The target is the bacterial RNA-binding protein Hfq.

Target sequence: MQDPFLNTLRREKVPVTVFLVNGIKLQGVITSFDNYCLLLKNSVTQLVFKHAISTVMPSRNIHTGDEHHRDERPAPRSESSAPKDKE

Starting nanobody, numbered sequentially: QVQLVETGGGLVQTGGSLRLSCKASGRTSIIAVTGWFRQAPGKERDFVAKIIWPLDSTTYADSVKGRFTISRDNASNMVYLLMNNLKPEDTAVYYCAASVVARIDGVRPSDFQYWGQGTQVTVSS

Predicted complex (target, then binder):
Amino acid sequence: MQDPFLNTLRREKVPVTVFLVNGIKLQGVITSFDNYCLLLKNSVTQLVFKHAISTVMPSRNIHTGDEHHRDERPAPRSESSAPKDKE
Amino acid sequence: QVQLVETGGGLVQTGGSLRLSCKASGRTSIIAVTGWFRQAPGKERDFVAKIIWPLDSTTYADSVKGRFTISRDNASNMVYLLMNNLKPEDTAVYYCAASVVARIDGVRPSDFQYWGQGTQVTVSS
């Protein structure tokens, strides 16, 4: 998980879908994160370890603010590599 | 896929103590919360305690505060419930439960994904 990417999602309150390696899907806004964990809020607050996350998919294009990017398209990571524990 | 196994249940007199243990195996590195529930005959599973990684934030049901302590051993994938000053109303089957998602305010069985088989605790008067 890249800190600039996550920080932009948190700062701009971008709705995200978080896919977990065990096949669970969560939706909400990232409110906080550190090196190990991420807090996701919708009607409730949920904590997951970063290493339990397969993909964070933003609901819209984002700009990281690192360079002169106009938009950074959220190219989903290859979802075909979704965790194999979805039996 | 996570398996949980409880041990440490048994018969104890009022005022006594027991320590329950929950051993997790399988894909345990992604578990964010482990807790204990209990179920008396004819009743629903009631929340007892939980501990959330990595800060070891603990939550207890009001009926057990000050008497029960949940803890974990970092090295062994063990979670413990130390039960002191036991009362007959503590008699129940105790279940270990765990989840990859730790709902911060979650104290209902539906907030937990994985469950052990249960261990009987009987407190005689």

All structures and outcomes here are model predictions, untested by experiment.

Q: Is the I30L/I52Y variant predicted to bind more tightly than the starting design?

A: No, far less tightly. The binder's Ile30 in CDR1 rests against Hfq's Val21, His51 and Ala52, while its Ile52 in CDR2 grazes Hfq's Leu47. Altered branching or added bulk could spoil the fit, but the variant has no reliable pose to check.

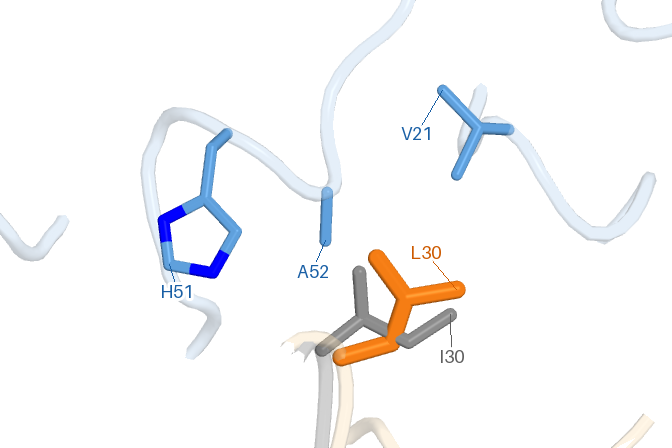
I30L overlaid on the earlier pose near Hfq's Val21, His51 and Ala52, with the old side chain gray, the new orange and target residues blue. Only one of the repeated predictions is pictured each time, with dashes for its possible hydrogen bonds; the text goes by what most predictions agree on, which may be fewer bonds.

Q: Say whether R27Y/S29M raises predicted binding.

A: It doesn't; it lowers it sharply, leaving the pose uncertain. In CDR1, Arg27 lies against Hfq's Val21 and forms a salt bridge with its Asp85, and Ser29 makes a backbone hydrogen bond to Hfq's His51. Tyrosine lacks the charge for that bridge, and methionine may crowd the bond.

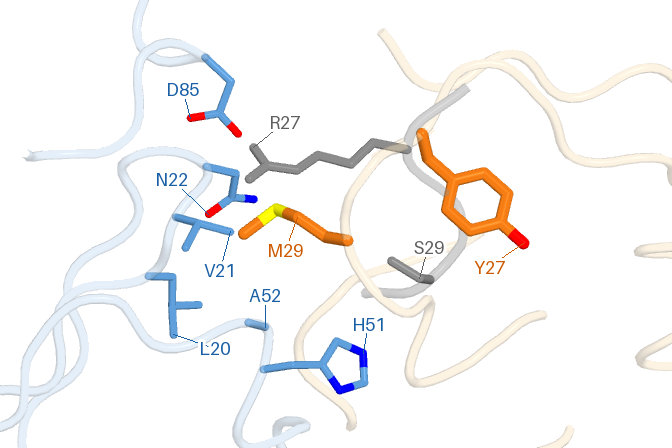
R27Y/S29M overlaid near Hfq's Val21, His51 and Asp85.

Q: Should the binder bind Hfq better with W53L/A102M?

A: No, much worse, with no dependable placement. Trp53 in CDR2 leans on Hfq's Phe49, and Ala102 in CDR3 hydrogen-bonds backbone to backbone with Hfq's Leu47. Losing the aromatic ring or crowding that pairing could be responsible.

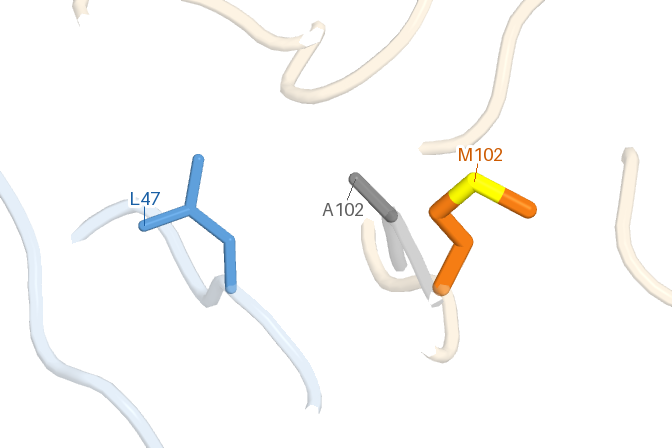
A102M beside Hfq's Leu47.

Q: Predict the consequence of A32I/Y114T for target engagement.

A: Probably stronger engagement. In CDR1, Ala32 meets only Hfq's Phe49, whereas isoleucine also reaches Leu47 and Val48 on that hydrophobic strand. In CDR3, Tyr114 brushes Hfq's Asn22, and threonine makes no lasting contact. The binder's Leu55 also settles onto Hfq's Leu47. Neither swap can be credited alone, and both enter the current lead.

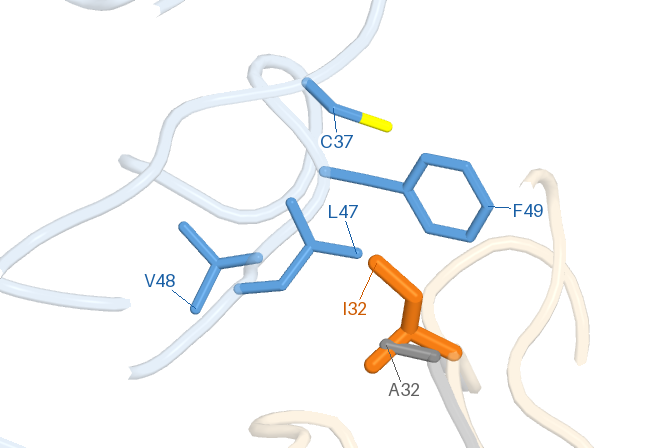
A32I beside Hfq's Leu47, Val48 and Phe49.

Q: Is I31P/I52W expected to be tolerated without loss of affinity?

A: No, much is lost, and the pose becomes unreliable. The binder's Ile31 and Ile52 only skim Hfq's Phe49 and Leu47, respectively, so contacts explain little. Proline may distort CDR1, or tryptophan may be too large.

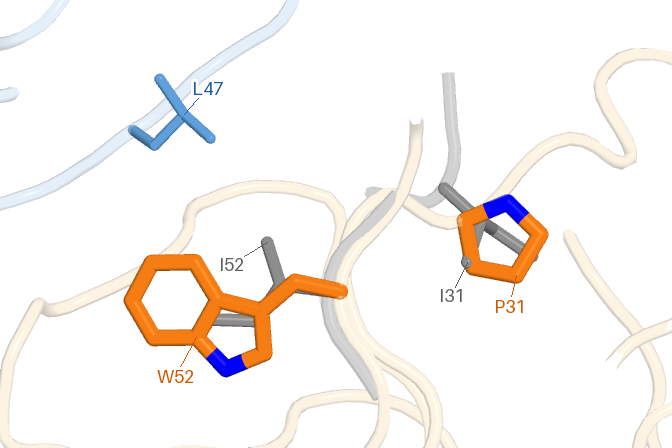
I31P/I52W overlaid near Hfq's Leu47.

Q: Is the I31P/R103S variant modelled to bind more tightly than the current lead?

A: No, far less tightly, without a trustworthy pose. Proline again constrains CDR1, while serine removes the long chain that Arg103 in CDR3 lays against Hfq's Val44. Either could be costly.

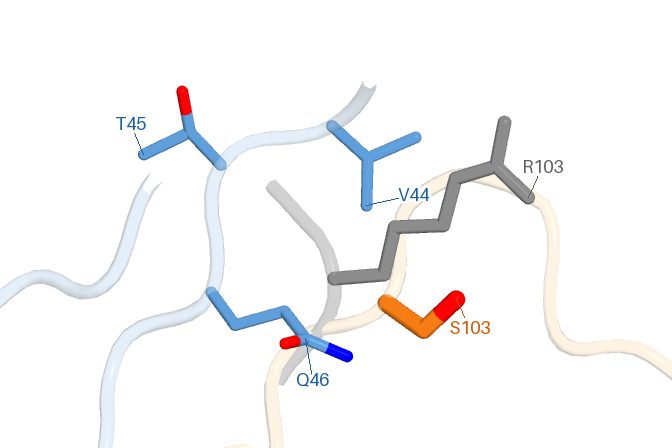
R103S beside Hfq's Val44, Thr45 and Gln46.

Q: Say whether I32H/A102S raises computed binding.

A: It doesn't; it lowers it greatly, and no clear pose emerges. The binder's Ile32 covers Hfq's Leu47, Val48 and Phe49, and its Ala102 pairs with the Leu47 backbone. Both replacements are more polar, which may suit this greasy strand poorly.

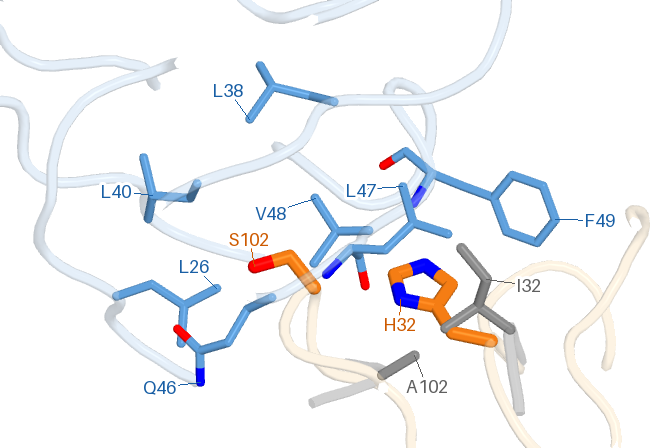
I32H/A102S overlaid near Hfq's Leu47, Val48 and Phe49.

Q: Is the binder predicted to bind better with I30S/A102H?

A: No, much worse, and its position is uncertain. Serine gives up the hydrophobic bulk that Ile30 sets against Hfq's Val21 and Ala52. Histidine puts a ring where the binder's backbone meets Hfq's Leu47, possibly obstructing it.

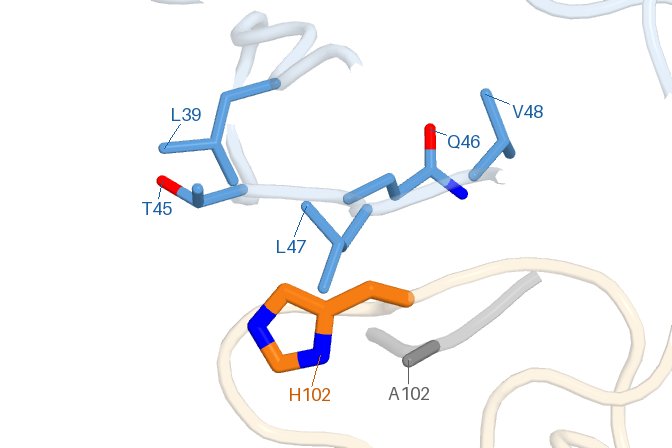
A102H overlaid near Hfq's Gln46, Leu47 and Val48.

Q: Predict the consequence of I30A/V100K for target engagement.

A: Probably far weaker engagement, with no settled pose. Alanine shortens the side chain facing Hfq's Val21 and Ala52. Val100 in CDR3 lightly touches Hfq's Leu20, Asn22, Ile24, Leu47 and Val48, a mostly nonpolar setting that may not accommodate lysine's charge.

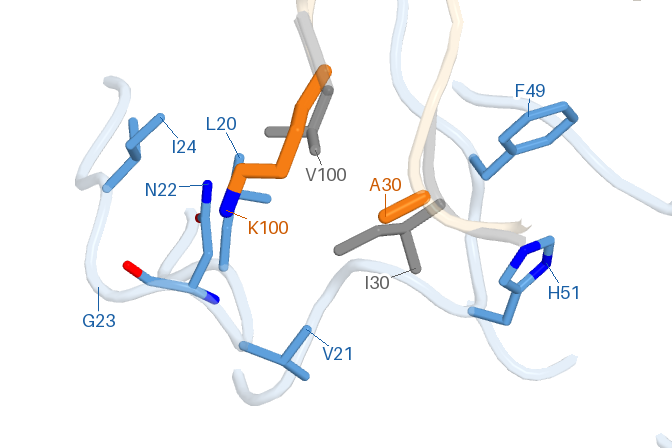
I30A/V100K overlaid near Hfq's Leu20, Val21 and Ile24.

Q: Is I30T/I31Y tolerated without loss of predicted affinity?

A: No, the loss is large and the pose doubtful. Threonine keeps Ile30's branching but brings a hydroxyl toward Hfq's Val21 and Ala52. Tyrosine adds bulk where Ile31 just reaches Hfq's Phe49. Either might unsettle CDR1.

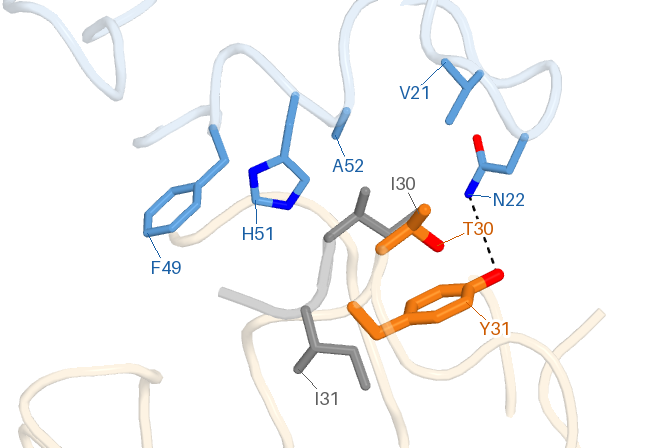
I30T/I31Y beside Hfq's Val21, Phe49 and Ala52.

Q: Should the I30S/V100L variant bind more tightly than the current lead?

A: No, far less tightly, with no convincing placement. Leucine keeps binder position 100 nonpolar near Hfq's Leu20 and Ile24. Its effect is unclear, since serine also removes Ile30's hydrophobic cover for Hfq's Val21 and Ala52.

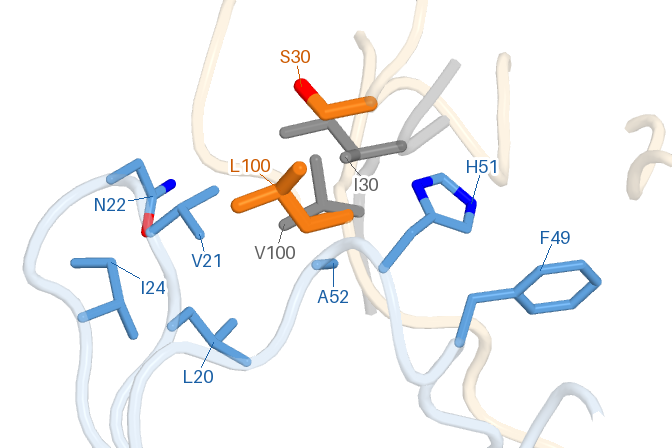
I30S/V100L beside Hfq's Leu20, Val21, Ile24 and Ala52.

Q: Say whether I30P/R103K raises predicted binding.

A: It doesn't; binding falls steeply and the pose is unresolved. Lysine preserves a long, positive side chain at the position facing Hfq's Val44. Proline, replacing Ile30 beside Hfq's Val21 and Ala52, is the more drastic change, though this step cannot separate them.

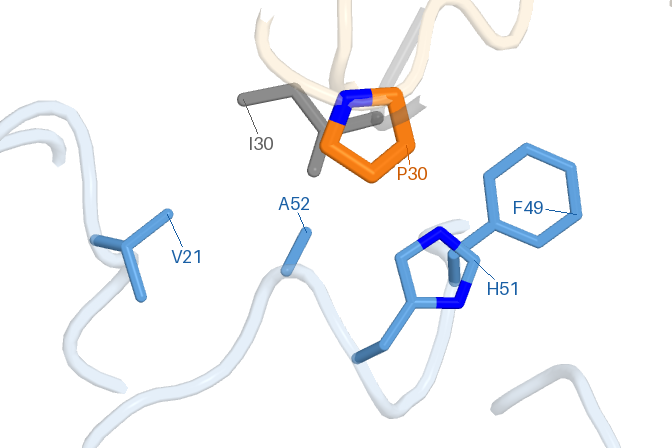
I30P overlaid near Hfq's Val21, His51 and Ala52.

Q: Is the binder expected to bind better with I32A/R103I?

A: Yes, better. Restoring Ala32 leaves only glancing contact with Hfq's Leu47 and Phe49, so isoleucine is not essential there. Ile103 meets Hfq's Val44 as arginine did, but without a charge, plausibly a better match for valine.

The binder's Pro54 gains Hfq's Leu47, and its Ile104 gains Hfq's Leu39 and Leu47, while its Gln113 leaves Hfq's Ile24. This variant becomes the current lead, retaining Y114T.

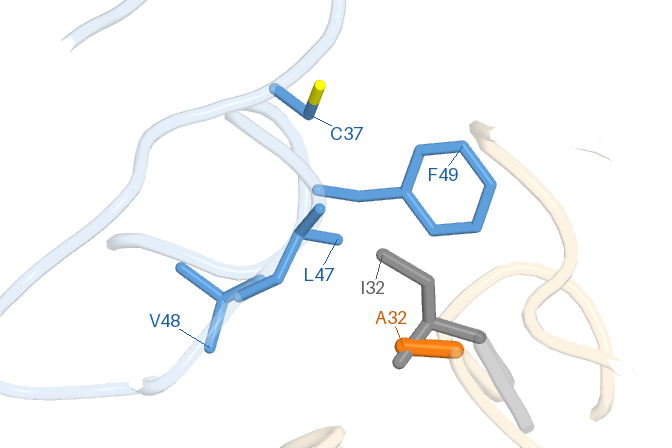
I32A beside Hfq's Leu47, Val48 and Phe49.

Q: Predict the consequence of S29F/I103M for target engagement.

A: Probably much weaker engagement, with no credible pose. Methionine keeps the position facing Hfq's Val44 nonpolar, though more flexible. Phenylalanine may crowd the backbone hydrogen bond from Ser29 to Hfq's His51, as methionine may have done earlier.

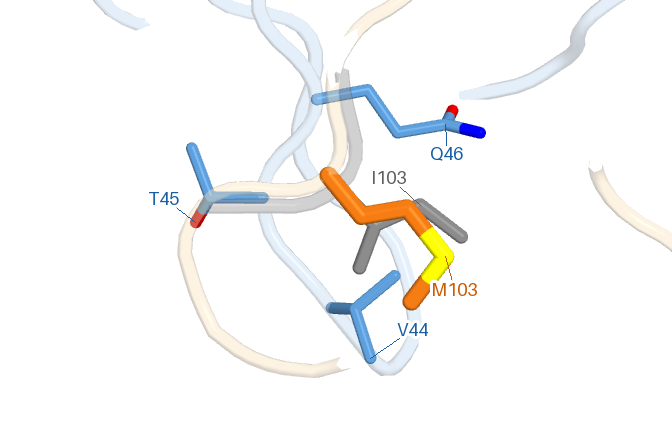
I103M beside Hfq's Val44, Thr45 and Gln46.

Q: Is I30T/V101W tolerated without loss of modelled affinity?

A: No, affinity drops heavily and placement is uncertain. Ile30 now rests on Hfq's His51 and Ala52, and threonine offers less hydrophobic surface. Val101 in CDR3 nestles among Hfq's Leu26, Gln46 and Val48, where tryptophan may not fit.

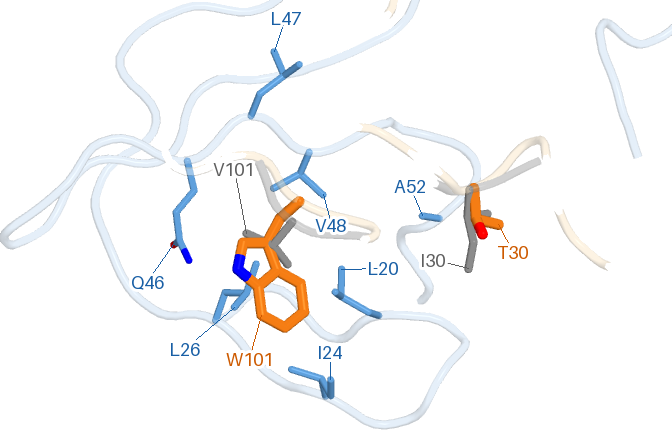
I30T/V101W beside Hfq's Leu26, Gln46, Val48 and Ala52.

Q: Is the R27G/P54S variant predicted to bind more tightly than the current lead?

A: No, less tightly. Arg27 now lies against Hfq's Val21 and hydrogen-bonds to its backbone, whereas glycine keeps no stable contact. Pro54 in CDR2 covers Hfq's Cys37, Leu47 and Phe49, but serine retains only Phe49. The binder's Trp53 also loses Hfq's Phe49, and its Ile104 loses Hfq's Leu39, suggesting wider loosening.

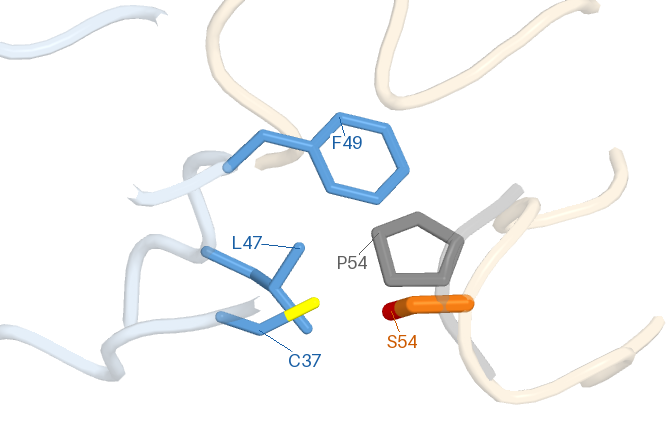
P54S beside Hfq's Cys37, Leu47 and Phe49.

Q: Say whether I30P/I103R raises computed binding.

A: It doesn't; it lowers it substantially. Pro30 keeps Hfq's His51 but loses Ala52, while Arg103 still meets Hfq's Val44. The binder's Ser29 loses its hydrogen bond to His51, and its Pro54 and Ile104 lose Hfq's Cys37 and Leu39, respectively.

The binder's Ala32 gains Hfq's Phe49, and its Asp105 touches Hfq's Val44 and hydrogen-bonds to the Thr45 backbone, apparently without compensating. Earlier leads carried Arg103, so proline is the likelier cause.

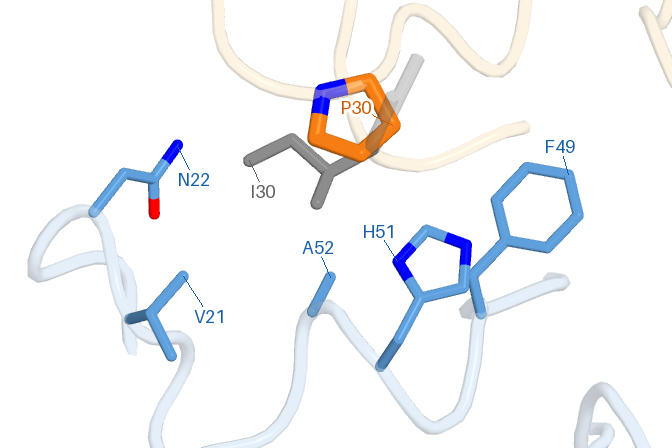
I30P beside Hfq's Val21, His51 and Ala52.

The best design is the I32A/R103I variant, whose net change from the start is R103I/Y114T. It has a confidently modelled interface and is predicted to bind far better than the start.

Final sequence: QVQLVETGGGLVQTGGSLRLSCKASGRTSIIAVTGWFRQAPGKERDFVAKIIWPLDSTTYADSVKGRFTISRDNASNMVYLLMNNLKPEDTAVYYCAASVVAIIDGVRPSDFQTWGQGTQVTVSS

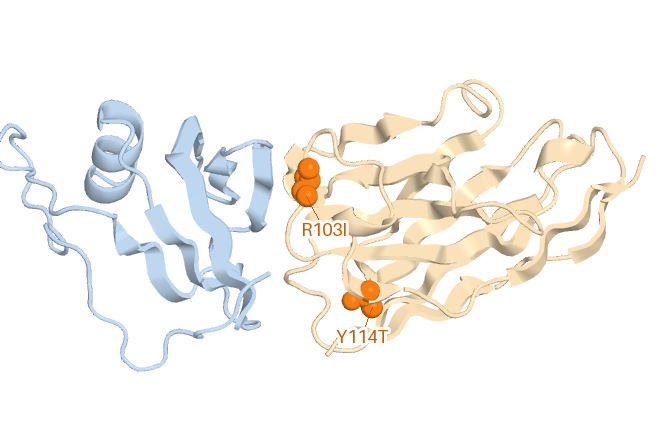
The final complex, with Hfq pale blue, the binder pale orange and side chains that differ from the start as orange spheres.

The predictions favor a binder that pairs backbones with Hfq's exposed strand and covers it with nonpolar side chains. In CDR3, this means small Ala102 bonded to Hfq's Leu47, Ile104 bonded to Hfq's Thr45, compact Val101 by Hfq's Leu26 and Val48, and isoleucine at 103 against Hfq's Val44. In CDR2, aromatic Trp53 and nonpolar Pro54 and Leu55 cover Hfq's Cys37, Leu47 and Phe49 between them. In CDR1, long, polar Arg27 holds Hfq's Val21, small Ser29 bonds to its His51, and hydrophobic Ile30 meets its His51 and Ala52. Binder position 32 accepts alanine or isoleucine.

The predictions argue against replacing the binder's Ile30, putting proline at 30 or 31, adding bulk at 29, 52 or 100 to 102, and bringing polar groups onto the hydrophobic strand. Because the swaps came in pairs, each warning remains an inference.